# Antibody Fv variants against a Sclerotiniaceae acylphosphatase

The target is an acylphosphatase from Sclerotiniaceae: MQTSDRYQLHSSAELSLKMDHEEKPDKRIAFTVSGKVQGVNFRWFTQKKARALGVVGWVRNTDDGKVNGEAQGSASQIKSLRADLKEGPPHANVTGYEDKELDLKGKEVAEERFEVLR

The starting Fv, numbered sequentially along each chain: VH: QVQLQQSGPRLVRPSQTLSLTCAISGDTISSKGTAWSWIRQSPSRGLEWLGRTFYVNKWINDYAVSVKSRITVNPDTSRNQFTLQLNSVTPEDTALYYCARSYDDDDSDDDSVFGYWGQGTLVTVSS VL: QSALTQPASVSGSPGQSITISCTGTSSDIGDGPDYNWYQQHPDKAPKVLLYEYDFWPSGVSSRFSGSKSGNTASLTISGLQAEDQADYHCSSHIDDDWVVFGGGTKLTVL

Modelled complex:
């Protein structure tokens, strides 16, 4: 007569999947986009692209007619977002792009999603 | 509250210039985050956006491809109004013309949503 | 011809639900175009009903709802009332112009 179920296991795959959801970002940038970039849906374009990539941060219009913001994610995600920002939405005309690296923000301080600021 | 009041002639001869004025009250034409458009409506083409003007440290204009060669939209900050000029009109330019302002909500910067409209001006182009 | 396709007319009886479609082409923004809807009663300017397919201006009845699947937006009016008889226009910017409107849909309440 077979008797032993010695313990009830939590799935190792289940625990591993939970650990995989804790990706660590490796880059945060401050960016500024110049050109015909206000009044052309640029901030919504940026938010949609960033959210699709899994990038957190924020974007806003500046008083001098530019768009700026901060973005945090993996180096690959940030590279993809830069390409999107340099292209812009269909009615934009990006004439300049600058960014600089910032210190990473920890989980308790970093944005939970990518947001449009006023 | 924002109100848009249109004025201008209702009959224009072919080959002449159609000119309309939109006077703004309850807002300032140079307000940040707003855009000022002309839109027309006809039975054959429905609603057509024609062009816009908006201020971002300078005045910017965008025009629809179909009228780009003939249209001018001019802001007038001293009178708080903007104008439409459409050159070389034909009977196909006969339409109900509206001026419009972008939609104003808490968090939108989408100037492609028109929240305020003038009363409309039916312009007939004929001899 | 408009880049946004709407049926020319739809009809329904009071109390029924009706749906108006608006179909465009793909957008470079990813999950399809953002669509806006306007209601226009006779001899009146259009009035925005909802923007970005699922955001509502204050004062719009909860009987109006929007959805999007791929490149098709749908406006649904539940509990149809006589006052809903109007023209309905969708718009988006999925073309070279800043804004493109659909051809419009005349809703008749029987």
């Amino acid at each position: 007569m077979q008797t032993s179920d010695r313990y009830q296991l939590h799935s190792s795959a289940e625990l591993s999947l939970k650990m995989d959801h804790e990706e660590k970002p490796d880059k945060r940038i401050a960016f500024t986009v110049s050109g015909k970039v206000q009044g052309v849906n640029f901030r919504w374009f940026t938010q949609k692209k960033a959210r699709a990539l899994g990038v957190v941060g924020w974007v806003r219009n500046t008083d001098d007619g530019k768009v700026n913001g901060e973005a945090q994610g993996s180096a690959s995600q940030i590279k993809s977002l830069r390409a999107d920002l340099k292209e812009g939405p269909p009615h934009a005309n990006v004439t300049g792009y600058e960014d600089k690296e910032l210190d990473l923000k920890g989980k308790e301080v970093a944005e939970e999603r990518f947001e449009v600021l006023r | 509250q924002v109100q848009l009041q249109q004025s201008g002639p209702r009959l224009v001869r072919p080959s002449q210039t159609l000119s309309l004025t939109c006077a703004i009250s309850g807002d300032t034409i140079s307000s940040k985050g707003t855009a000022w458009s002309w839109i027309r409506q006809s039975p054959s083409r429905g609603l057509e956006w024609l062009g816009r003007t908006f201020y971002v440290n300078k005045w910017i204009n965008d025009y629809a491809v179909s009228v780009k060669s003939r249209i001018t939209v001019n802001p007038d900050t001293s009178r708080n109004q903007f104008t439409l000029q459409l050159n070389s009109v034909t009977p196909e330019d006969t339409a109900l013309y509206y001026c419009a302002r972008s939609y104003d909500d808490d968090d939108s910067d989408d100037d492609s949503v028109f929240g305020y409209w003038g009363q409309g001006t039916l312009v007939t182009v004929s001899s | 011809q408009s880049a946004l396709t709407q049926p020319a007319s739809v009809s329904g009886s009071p109390g029924q639900s009706i749906t108006i479609s608006c179909t465009g082409t793909s957008s470079d923004i990813g999950d399809g175009p953002d669509y806006n809807w306007y209601q226009q009663h006779p001899d009146k300017a259009p009035k925005v009903l909802l923007y970005e397919y699922d955001f509502w201006p204050s004062g719009v009845s909860s009987r109006f709802s929007g959805s999007k699947s791929g490149n098709t937006a749908s406006l649904t009016i539940s509990g149809l009332q006589a006052e809903d008889q109007a023209d309905y226009h969708c718009s988006s910017h999925i073309d070279d112009d800043w804004v493109v409107f659909g051809g419009g849909t005349k809703l008749t309440v029987l």

All structures and binding outcomes here are computed predictions, and none comes from an experiment.

## The light-chain loops and CDR-H3

The first variant puts phenylalanine in place of light Asp31 and aspartate in place of light Ile94, and predicted binding improves. Neither original residue holds a steady contact. Now Phe31, in CDR-L1, rests against target Phe45, while Asp94, in CDR-L3, makes a backbone hydrogen bond to target His91. The Fv shifts, gaining a salt bridge from heavy Asp107 to target Arg43 and giving up CDR-L1 contacts with target Lys48 and Lys49. An aromatic ring is a more natural neighbour for Phe45 than a carboxylate, but either mutation could be responsible. Both carry forward in the current lead.

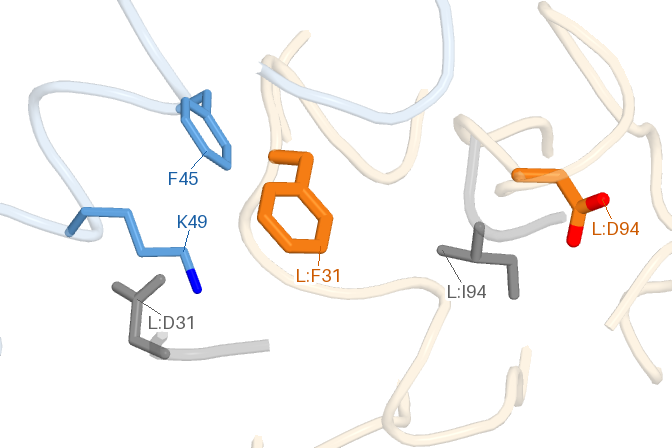
Phenylalanine in place of light Asp31 and aspartate in place of light Ile94 near target Phe45 and Lys49, with old side chains gray, new ones orange and target residues blue. In every panel, a dashed line is a polar contact in that particular model; the text goes by what most predictions agree on, which may be fewer bonds.

With tryptophan in place of heavy Asp105, glutamate in place of heavy Asp110 and leucine in place of light Pro33, the modelled interaction gets much weaker. In the current lead's CDR-H3, Asp105 pairs with target Arg118 and Asp110 grazes target Asn41, while light Pro33 lies against target Trp44. The variant has no reliable placement, so its contacts cannot be read. Losing both a charge pair and a loop-stiffening proline is a plausible cost, and the lead stays as it is.

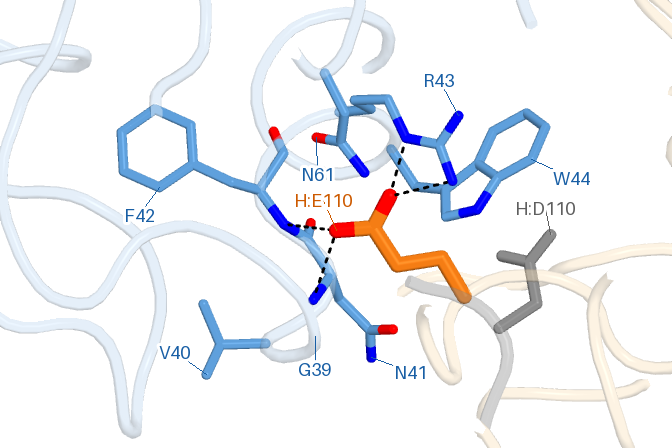
Glutamate in place of heavy Asp110, beside the target stretch from Gly39 to Trp44 and target Asn61.

## Light Trp98 and the target's Asp63–Asp64 loop

Glycine in place of heavy Asn57, together with tyrosine in place of light Trp98, sharply reduces predicted binding. Asn57, in CDR-H2, sits against target Asp64 and hydrogen-bonds to its backbone, and Trp98, in CDR-L3, covers target Val40, Asn41 and His91. No trustworthy pose emerges for the variant. Glycine has no amide side chain to offer and tyrosine has less ring surface than tryptophan, so both sites may suffer. Neither mutation is kept.

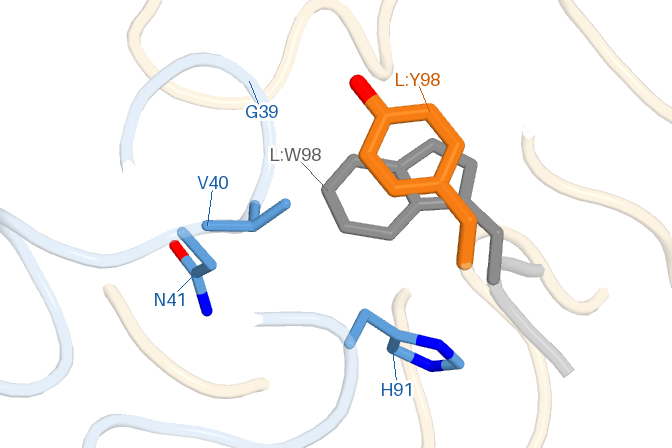
Tyrosine in place of light Trp98, with target Gly39, Val40, Asn41 and His91.

Next, tyrosine in place of light Trp98 comes with glycine in place of heavy Lys32, and the modelled interaction is again far weaker than the current lead's. Lys32, in CDR-H1, forms a salt bridge with target Asp63, which glycine cannot do. The new geometry is too uncertain to interpret. The shared tyrosine invites suspicion, but each time its companion mutation removes a contact as well.

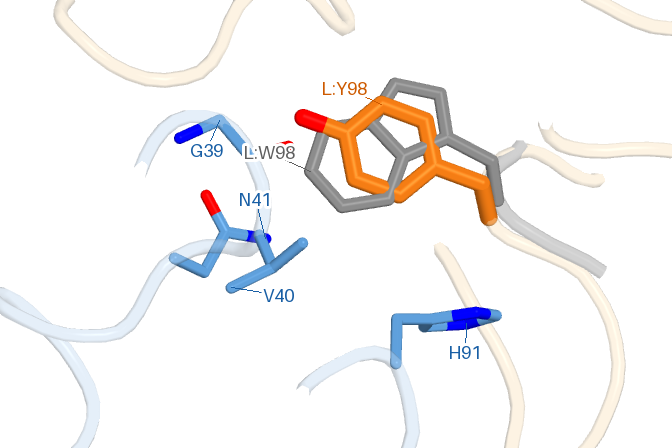
Tyrosine in place of light Trp98, overlaid on the lead's pose near target Val40, Asn41 and His91.

Predicted binding also falls steeply with glycine in place of heavy Lys32 and serine in place of both light Gly32 and light Pro33. The lysine that pairs with target Asp63 is gone, as is the proline lying on target Trp44. Light Gly32 only brushes target Asn41 and Trp44 in the lead, but a glycine followed by a proline can set a loop's shape, which two serines may not reproduce. Without a dependable pose that remains an inference, and the lead is unchanged.

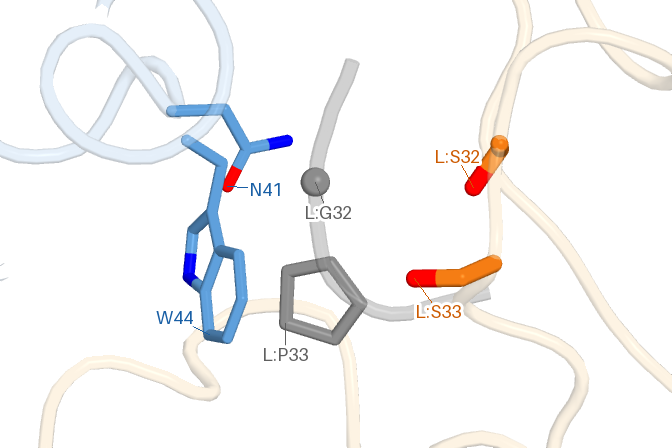
Serine in place of light Gly32 and Pro33, overlaid on the lead's pose beside target Asn41 and Trp44.

## The target's Gly39–Phe45 stretch and His91 loop

Methionine in place of heavy Phe54, leucine in place of heavy Asp109 and tyrosine in place of light Phe31 together reduce predicted binding. Met54 still lies against target Gly39, and Tyr31 keeps target Phe45 while adding Pro90. The larger change is in CDR-H3: Asp109 bonds to the target's Gly39 backbone and pairs with Arg43, whereas Leu109 merely skims Asn41, Arg43 and Trp44. As the pose moves, heavy Asp107 loses Arg43 too. New contacts from light Glu52 to target Trp44 and light Asp95 to target His91 apparently do not compensate, and the variant is dropped.

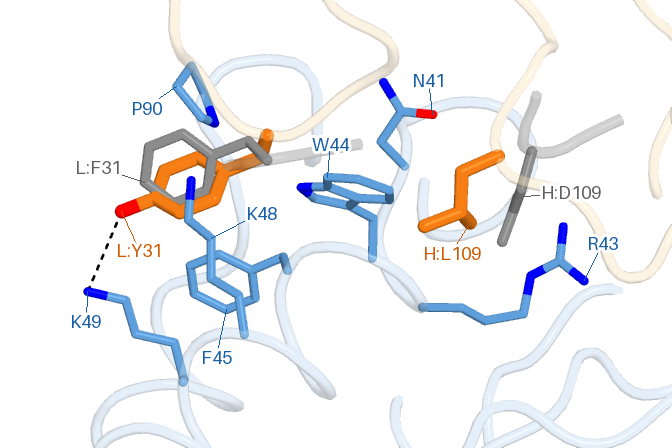
Tyrosine in place of light Phe31 and leucine in place of heavy Asp109, with target residues including Arg43, Trp44, Phe45 and Pro90.

A variant with arginine in place of heavy Lys32 and leucine in place of light Trp98 has a much weaker modelled interaction than the current lead. It cannot be placed on the target with any certainty. Arginine preserves the positive charge facing target Asp63, whereas leucine gives up the broad, flat ring across target Val40, Asn41 and His91. Position 98 is therefore the likelier culprit, although the two are not separated.

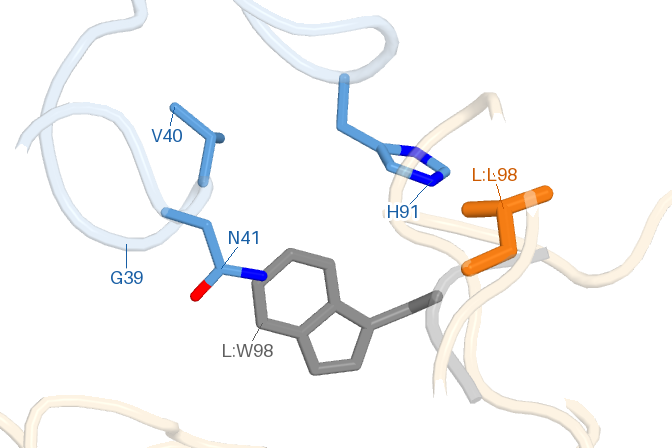
Leucine in place of light Trp98, overlaid on the lead's pose with target Gly39, Val40, Asn41 and His91.

Putting alanine in place of light Phe31 and phenylalanine in place of light Asp95 greatly reduces predicted binding. The Fv repositions, with Ala31 meeting target Lys48 instead of Phe45. Phe95 takes up target Phe45 and Pro90, where the aspartate only grazes Pro90 and His91, and heavy Asp104 gains a salt bridge to target Arg118. These contacts do not explain so large a loss. Perhaps a ring reaching from CDR-L3 cannot stand in for one from CDR-L1. The lead keeps Phe31 and Asp95.

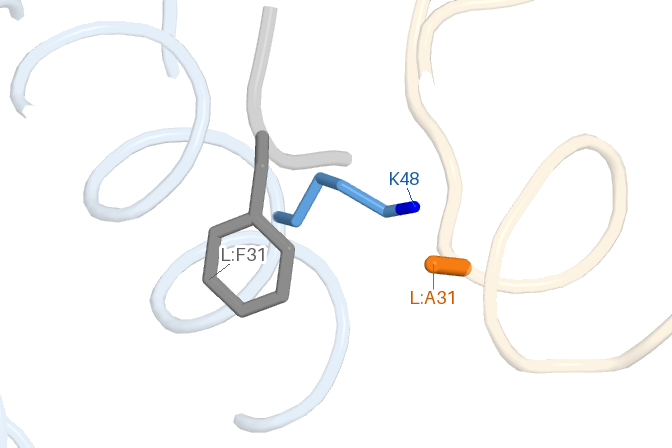
Alanine in place of light Phe31 near target Lys48, with the previous binder overlaid on the new pose.

The modelled interaction weakens markedly with tyrosine in place of heavy Phe54, serine in place of light Pro33 and valine in place of light Asp94. In the current lead these residues contact target Gly39, Trp44 and His91, respectively, but the variant yields no credible pose for comparison. Valine could in principle keep a backbone hydrogen bond, so any harm at 94 may act through loop shape. Once more, replacing Pro33 accompanies a large loss.

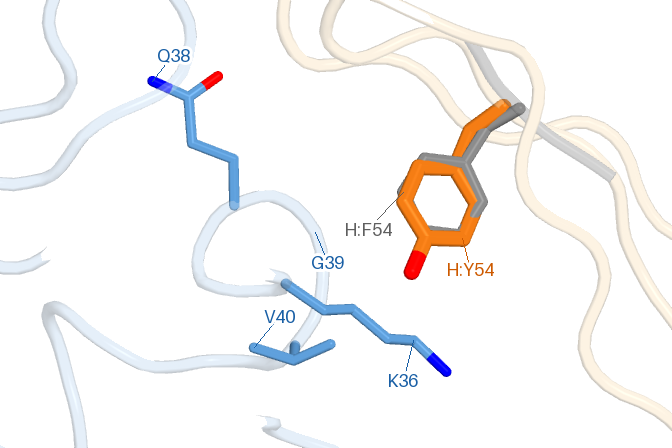
Tyrosine in place of heavy Phe54, with target Lys36, Gln38, Gly39 and Val40.

With leucine in place of heavy Val56, arginine in place of light Phe31 and serine in place of light Gly32, predicted binding is reduced. Leu56 retains the valine's contacts with target Gln38 and Gly65. Arg31 lies on target Trp44 rather than Phe45, Ser32 meets Trp44 more fully than glycine does, and heavy Phe54 comes away from target Gly39. The extra contact with Trp44 seems a poor exchange for the lost phenylalanine packing, and none of these mutations is kept.

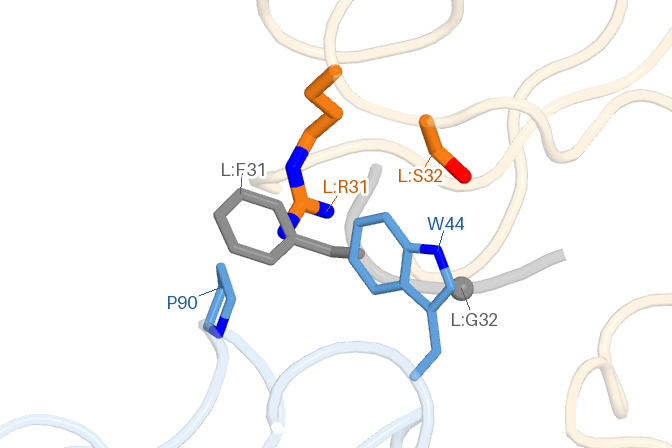
Arginine in place of light Phe31 and serine in place of light Gly32, with target Trp44 and Pro90.

Glutamate in place of both light Gly32 and light Asp94 gives a weaker modelled interaction. Glu94 preserves the backbone bond to target His91, but Glu32 finds no steady partner where glycine brushes target Asn41 and Trp44. In the altered pose heavy Asp109 gains contact with Trp44, while light Phe31 leaves target Phe45. A long, charged neighbour may displace that ring. The current lead stands.

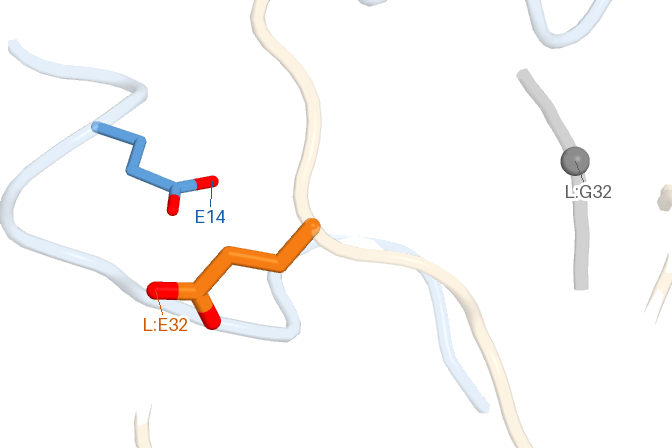
Glutamate in place of light Gly32 with target Glu14, the previous binder overlaid on the new pose.

Histidine in place of heavy Phe54, paired with tyrosine in place of light Trp98, leaves predicted binding far below the current lead's. The original rings cover target Gly39, Val40, Asn41 and His91 between them. Both replacements are smaller and more polar, and where they would sit is unresolved. Replacing Trp98 has now gone badly alongside several different partners, which suggests that the indole matters, though it has not been changed alone.

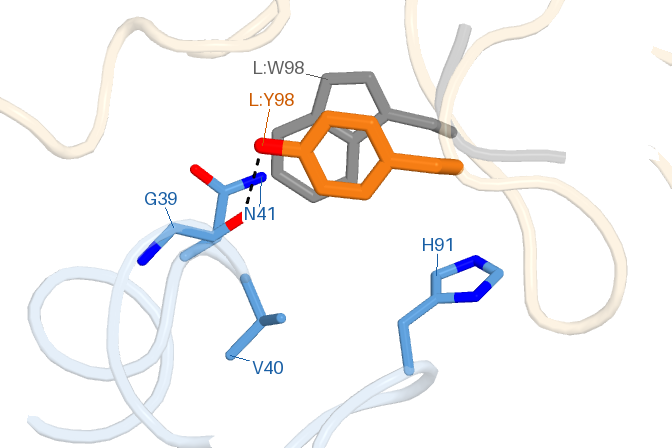
Tyrosine in place of light Trp98, beside target Gly39 through Asn41 and His91.

## CDR-H3 and the target helix bearing Arg43

Tryptophan in place of heavy Asp109 and leucine in place of light Gly30 make the modelled interaction stronger. Trp109 settles against target Trp44, surrendering the aspartate's hydrogen bond to target Gly39 and salt bridge to Arg43. The pose adjusts, and heavy Asp107 also lets go of Arg43. Leu30 only grazes target Lys48, much as glycine grazes Trp44 and Lys48.

The earlier Leu109 variant loses the same polar contacts with little packing from the leucine in return, so a large ring may repay that loss where a smaller aliphatic group does not. Leu30 could contribute too, and both mutations enter the current lead.

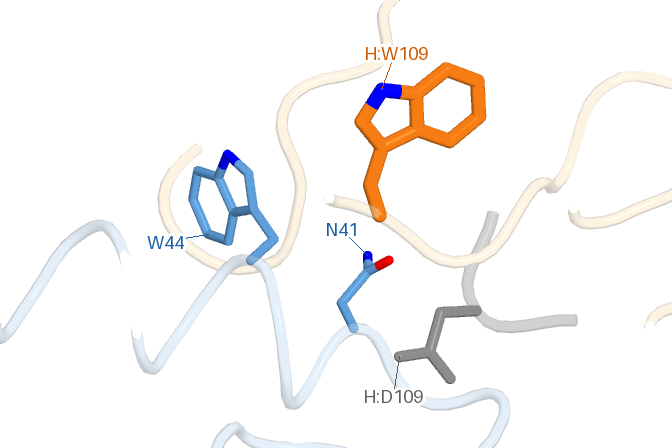
Tryptophan in place of heavy Asp109, with target Asn41 and Trp44.

On this background, phenylalanine in place of heavy Asn57 and serine in place of heavy Asp107 cause a large drop in predicted binding. Asp107 has no steady partner in the current lead, whereas Asn57 still bonds to the backbone of target Asp64. The variant's pose is unreliable, but a phenyl ring cannot donate that hydrogen bond, any more than the earlier glycine can supply it. That points tentatively to position 57. Both mutations are set aside.

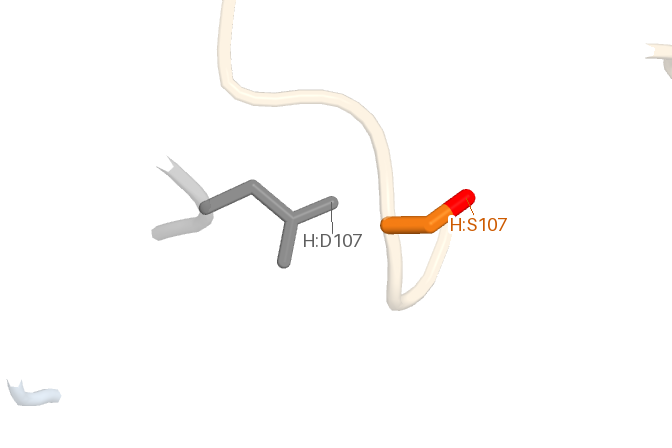
Serine in place of heavy Asp107, overlaid on the lead's pose with no target residue near enough to draw.

Valine in place of both heavy Ile60 and light Leu30 weakens the modelled interaction considerably. Val60, in CDR-H2, actually meets target Lys36 more fully than isoleucine does, and Val30 skims target Lys48 as leucine does. The Fv moves, bringing heavy Asp106 against target Arg118 and heavy Asp110 against target Trp44, while heavy Val56 loses target Gly65. The size of the loss is not evident from these contacts. The lead is retained.

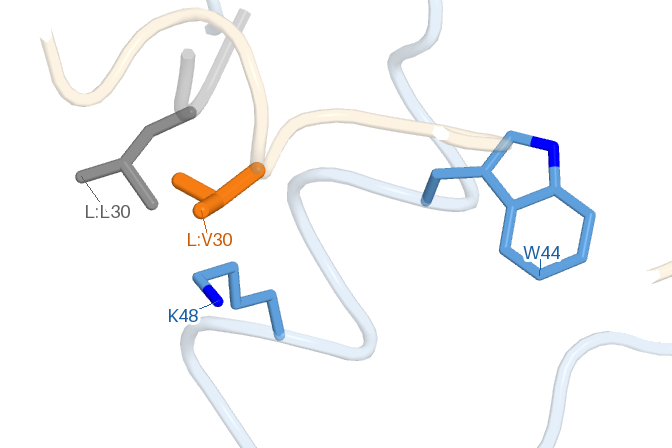
Valine in place of light Leu30, with target Trp44 and Lys48.

Another variant has tryptophan in place of heavy Asp104, glycine in place of light Leu30 and glutamate in place of light Asp97, and predicted binding is improved. The salt bridge from Asp104 to target Arg43 gives way, in a shifted pose, to Trp104 lying on target Gly39 with a backbone hydrogen bond to Arg43. Glycine leaves its backbone exposed, which may suit a flat indole. Glu97 turns a glancing contact with target His91 into a backbone hydrogen bond, and the restored Gly30 brushes target Trp44 instead of Lys48. The credit cannot be divided, and all three mutations pass into the current lead.

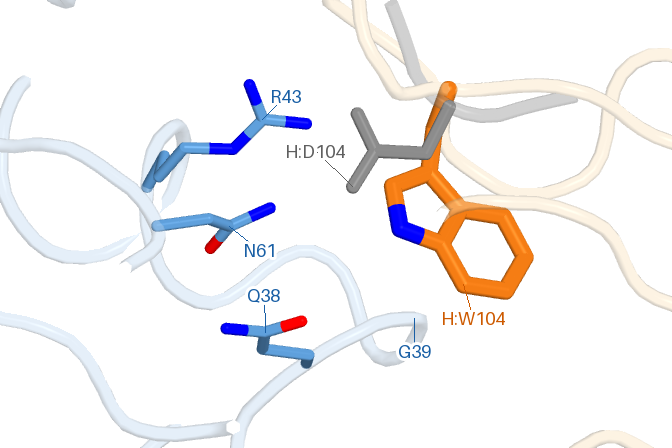
Tryptophan in place of heavy Asp104, with target Gln38, Gly39, Arg43 and Asn61.

With glycine in place of heavy Asp107 and serine in place of light Asp54, the modelled interaction becomes far weaker. In the lead, Asp107 only just reaches target Arg118, and Asp54, in CDR-L2, holds no steady contact. The variant has no convincing pose, and the contacts offer no explanation, though glycine might loosen CDR-H3. Neither mutation is adopted.

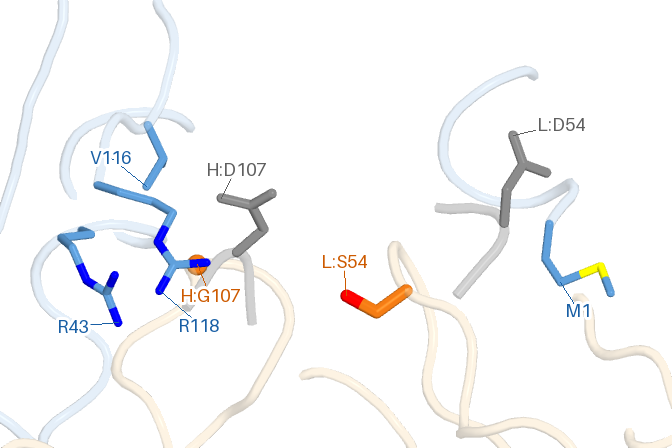
Serine in place of light Asp54 and glycine in place of heavy Asp107, overlaid on the lead's pose with target Met1, Arg43, Val116 and Arg118.

## The interface as a whole

The best design overall carries heavy Trp104 and Trp109 with light Phe31, Asp94 and Glu97. Its predicted binding is much improved over the start, and its interface is modelled with confidence.

Its sequence: VH: QVQLQQSGPRLVRPSQTLSLTCAISGDTISSKGTAWSWIRQSPSRGLEWLGRTFYVNKWINDYAVSVKSRITVNPDTSRNQFTLQLNSVTPEDTALYYCARSYWDDDSWDDSVFGYWGQGTLVTVSS VL: QSALTQPASVSGSPGQSITISCTGTSSDIGFGPDYNWYQQHPDKAPKVLLYEYDFWPSGVSSRFSGSKSGNTASLTISGLQAEDQADYHCSSHDDDEWVVFGGGTKLTVL

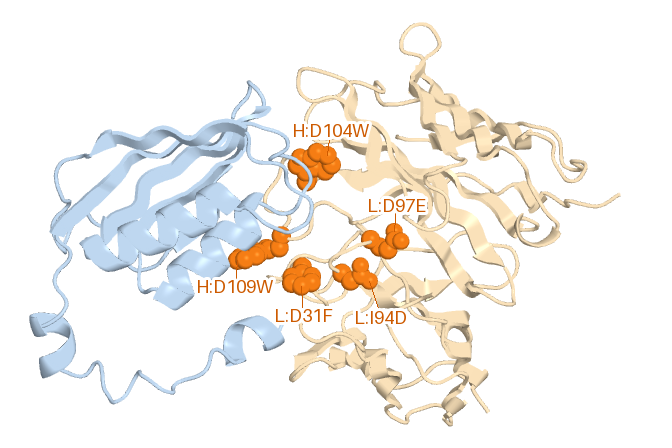
The whole complex, with the target pale blue, the binder pale orange and side chains that differ from the start as orange spheres.

The predictions favor broad aromatic side chains around the target's Gly39 loop, the helix after it, and Pro90 and His91. Light Trp98 spans target Gly39 to Asn41 and His91, heavy Trp104 covers Gly39, and light Pro33 adds its compact ring against Trp44. In this pose heavy Trp109 lies on target Gln47 and light Phe31 on Pro90, so neither is tied to its earlier aromatic partner.

They also favor keeping the polar network. Heavy Asp111 bonds to the target backbone from Gly39 to Asn41 and pairs with Arg43, supported by heavy Arg52 at Gly39 and light His93 at Asn41. Light Asp94 and Glu97 hold target His91 through backbone bonds, so their charge may be secondary. On the heavy side, positive Lys32 meets target Asp63, the Asn57 amide meets Asp64, and negative Asp62 meets Lys36, with aliphatic Val56 and Ile60 packing nearby.

What the predictions disfavor, always in combined mutations, is shrinking light Trp98, replacing light Gly32 or Pro33, removing the ring at light 31, or giving up heavy Lys32 or Asn57. Trading a CDR-H3 aspartate's salt bridge for a tryptophan is favored in the variants at 104 and 109, where the ring finds a surface to lie on, but not in the one at 105.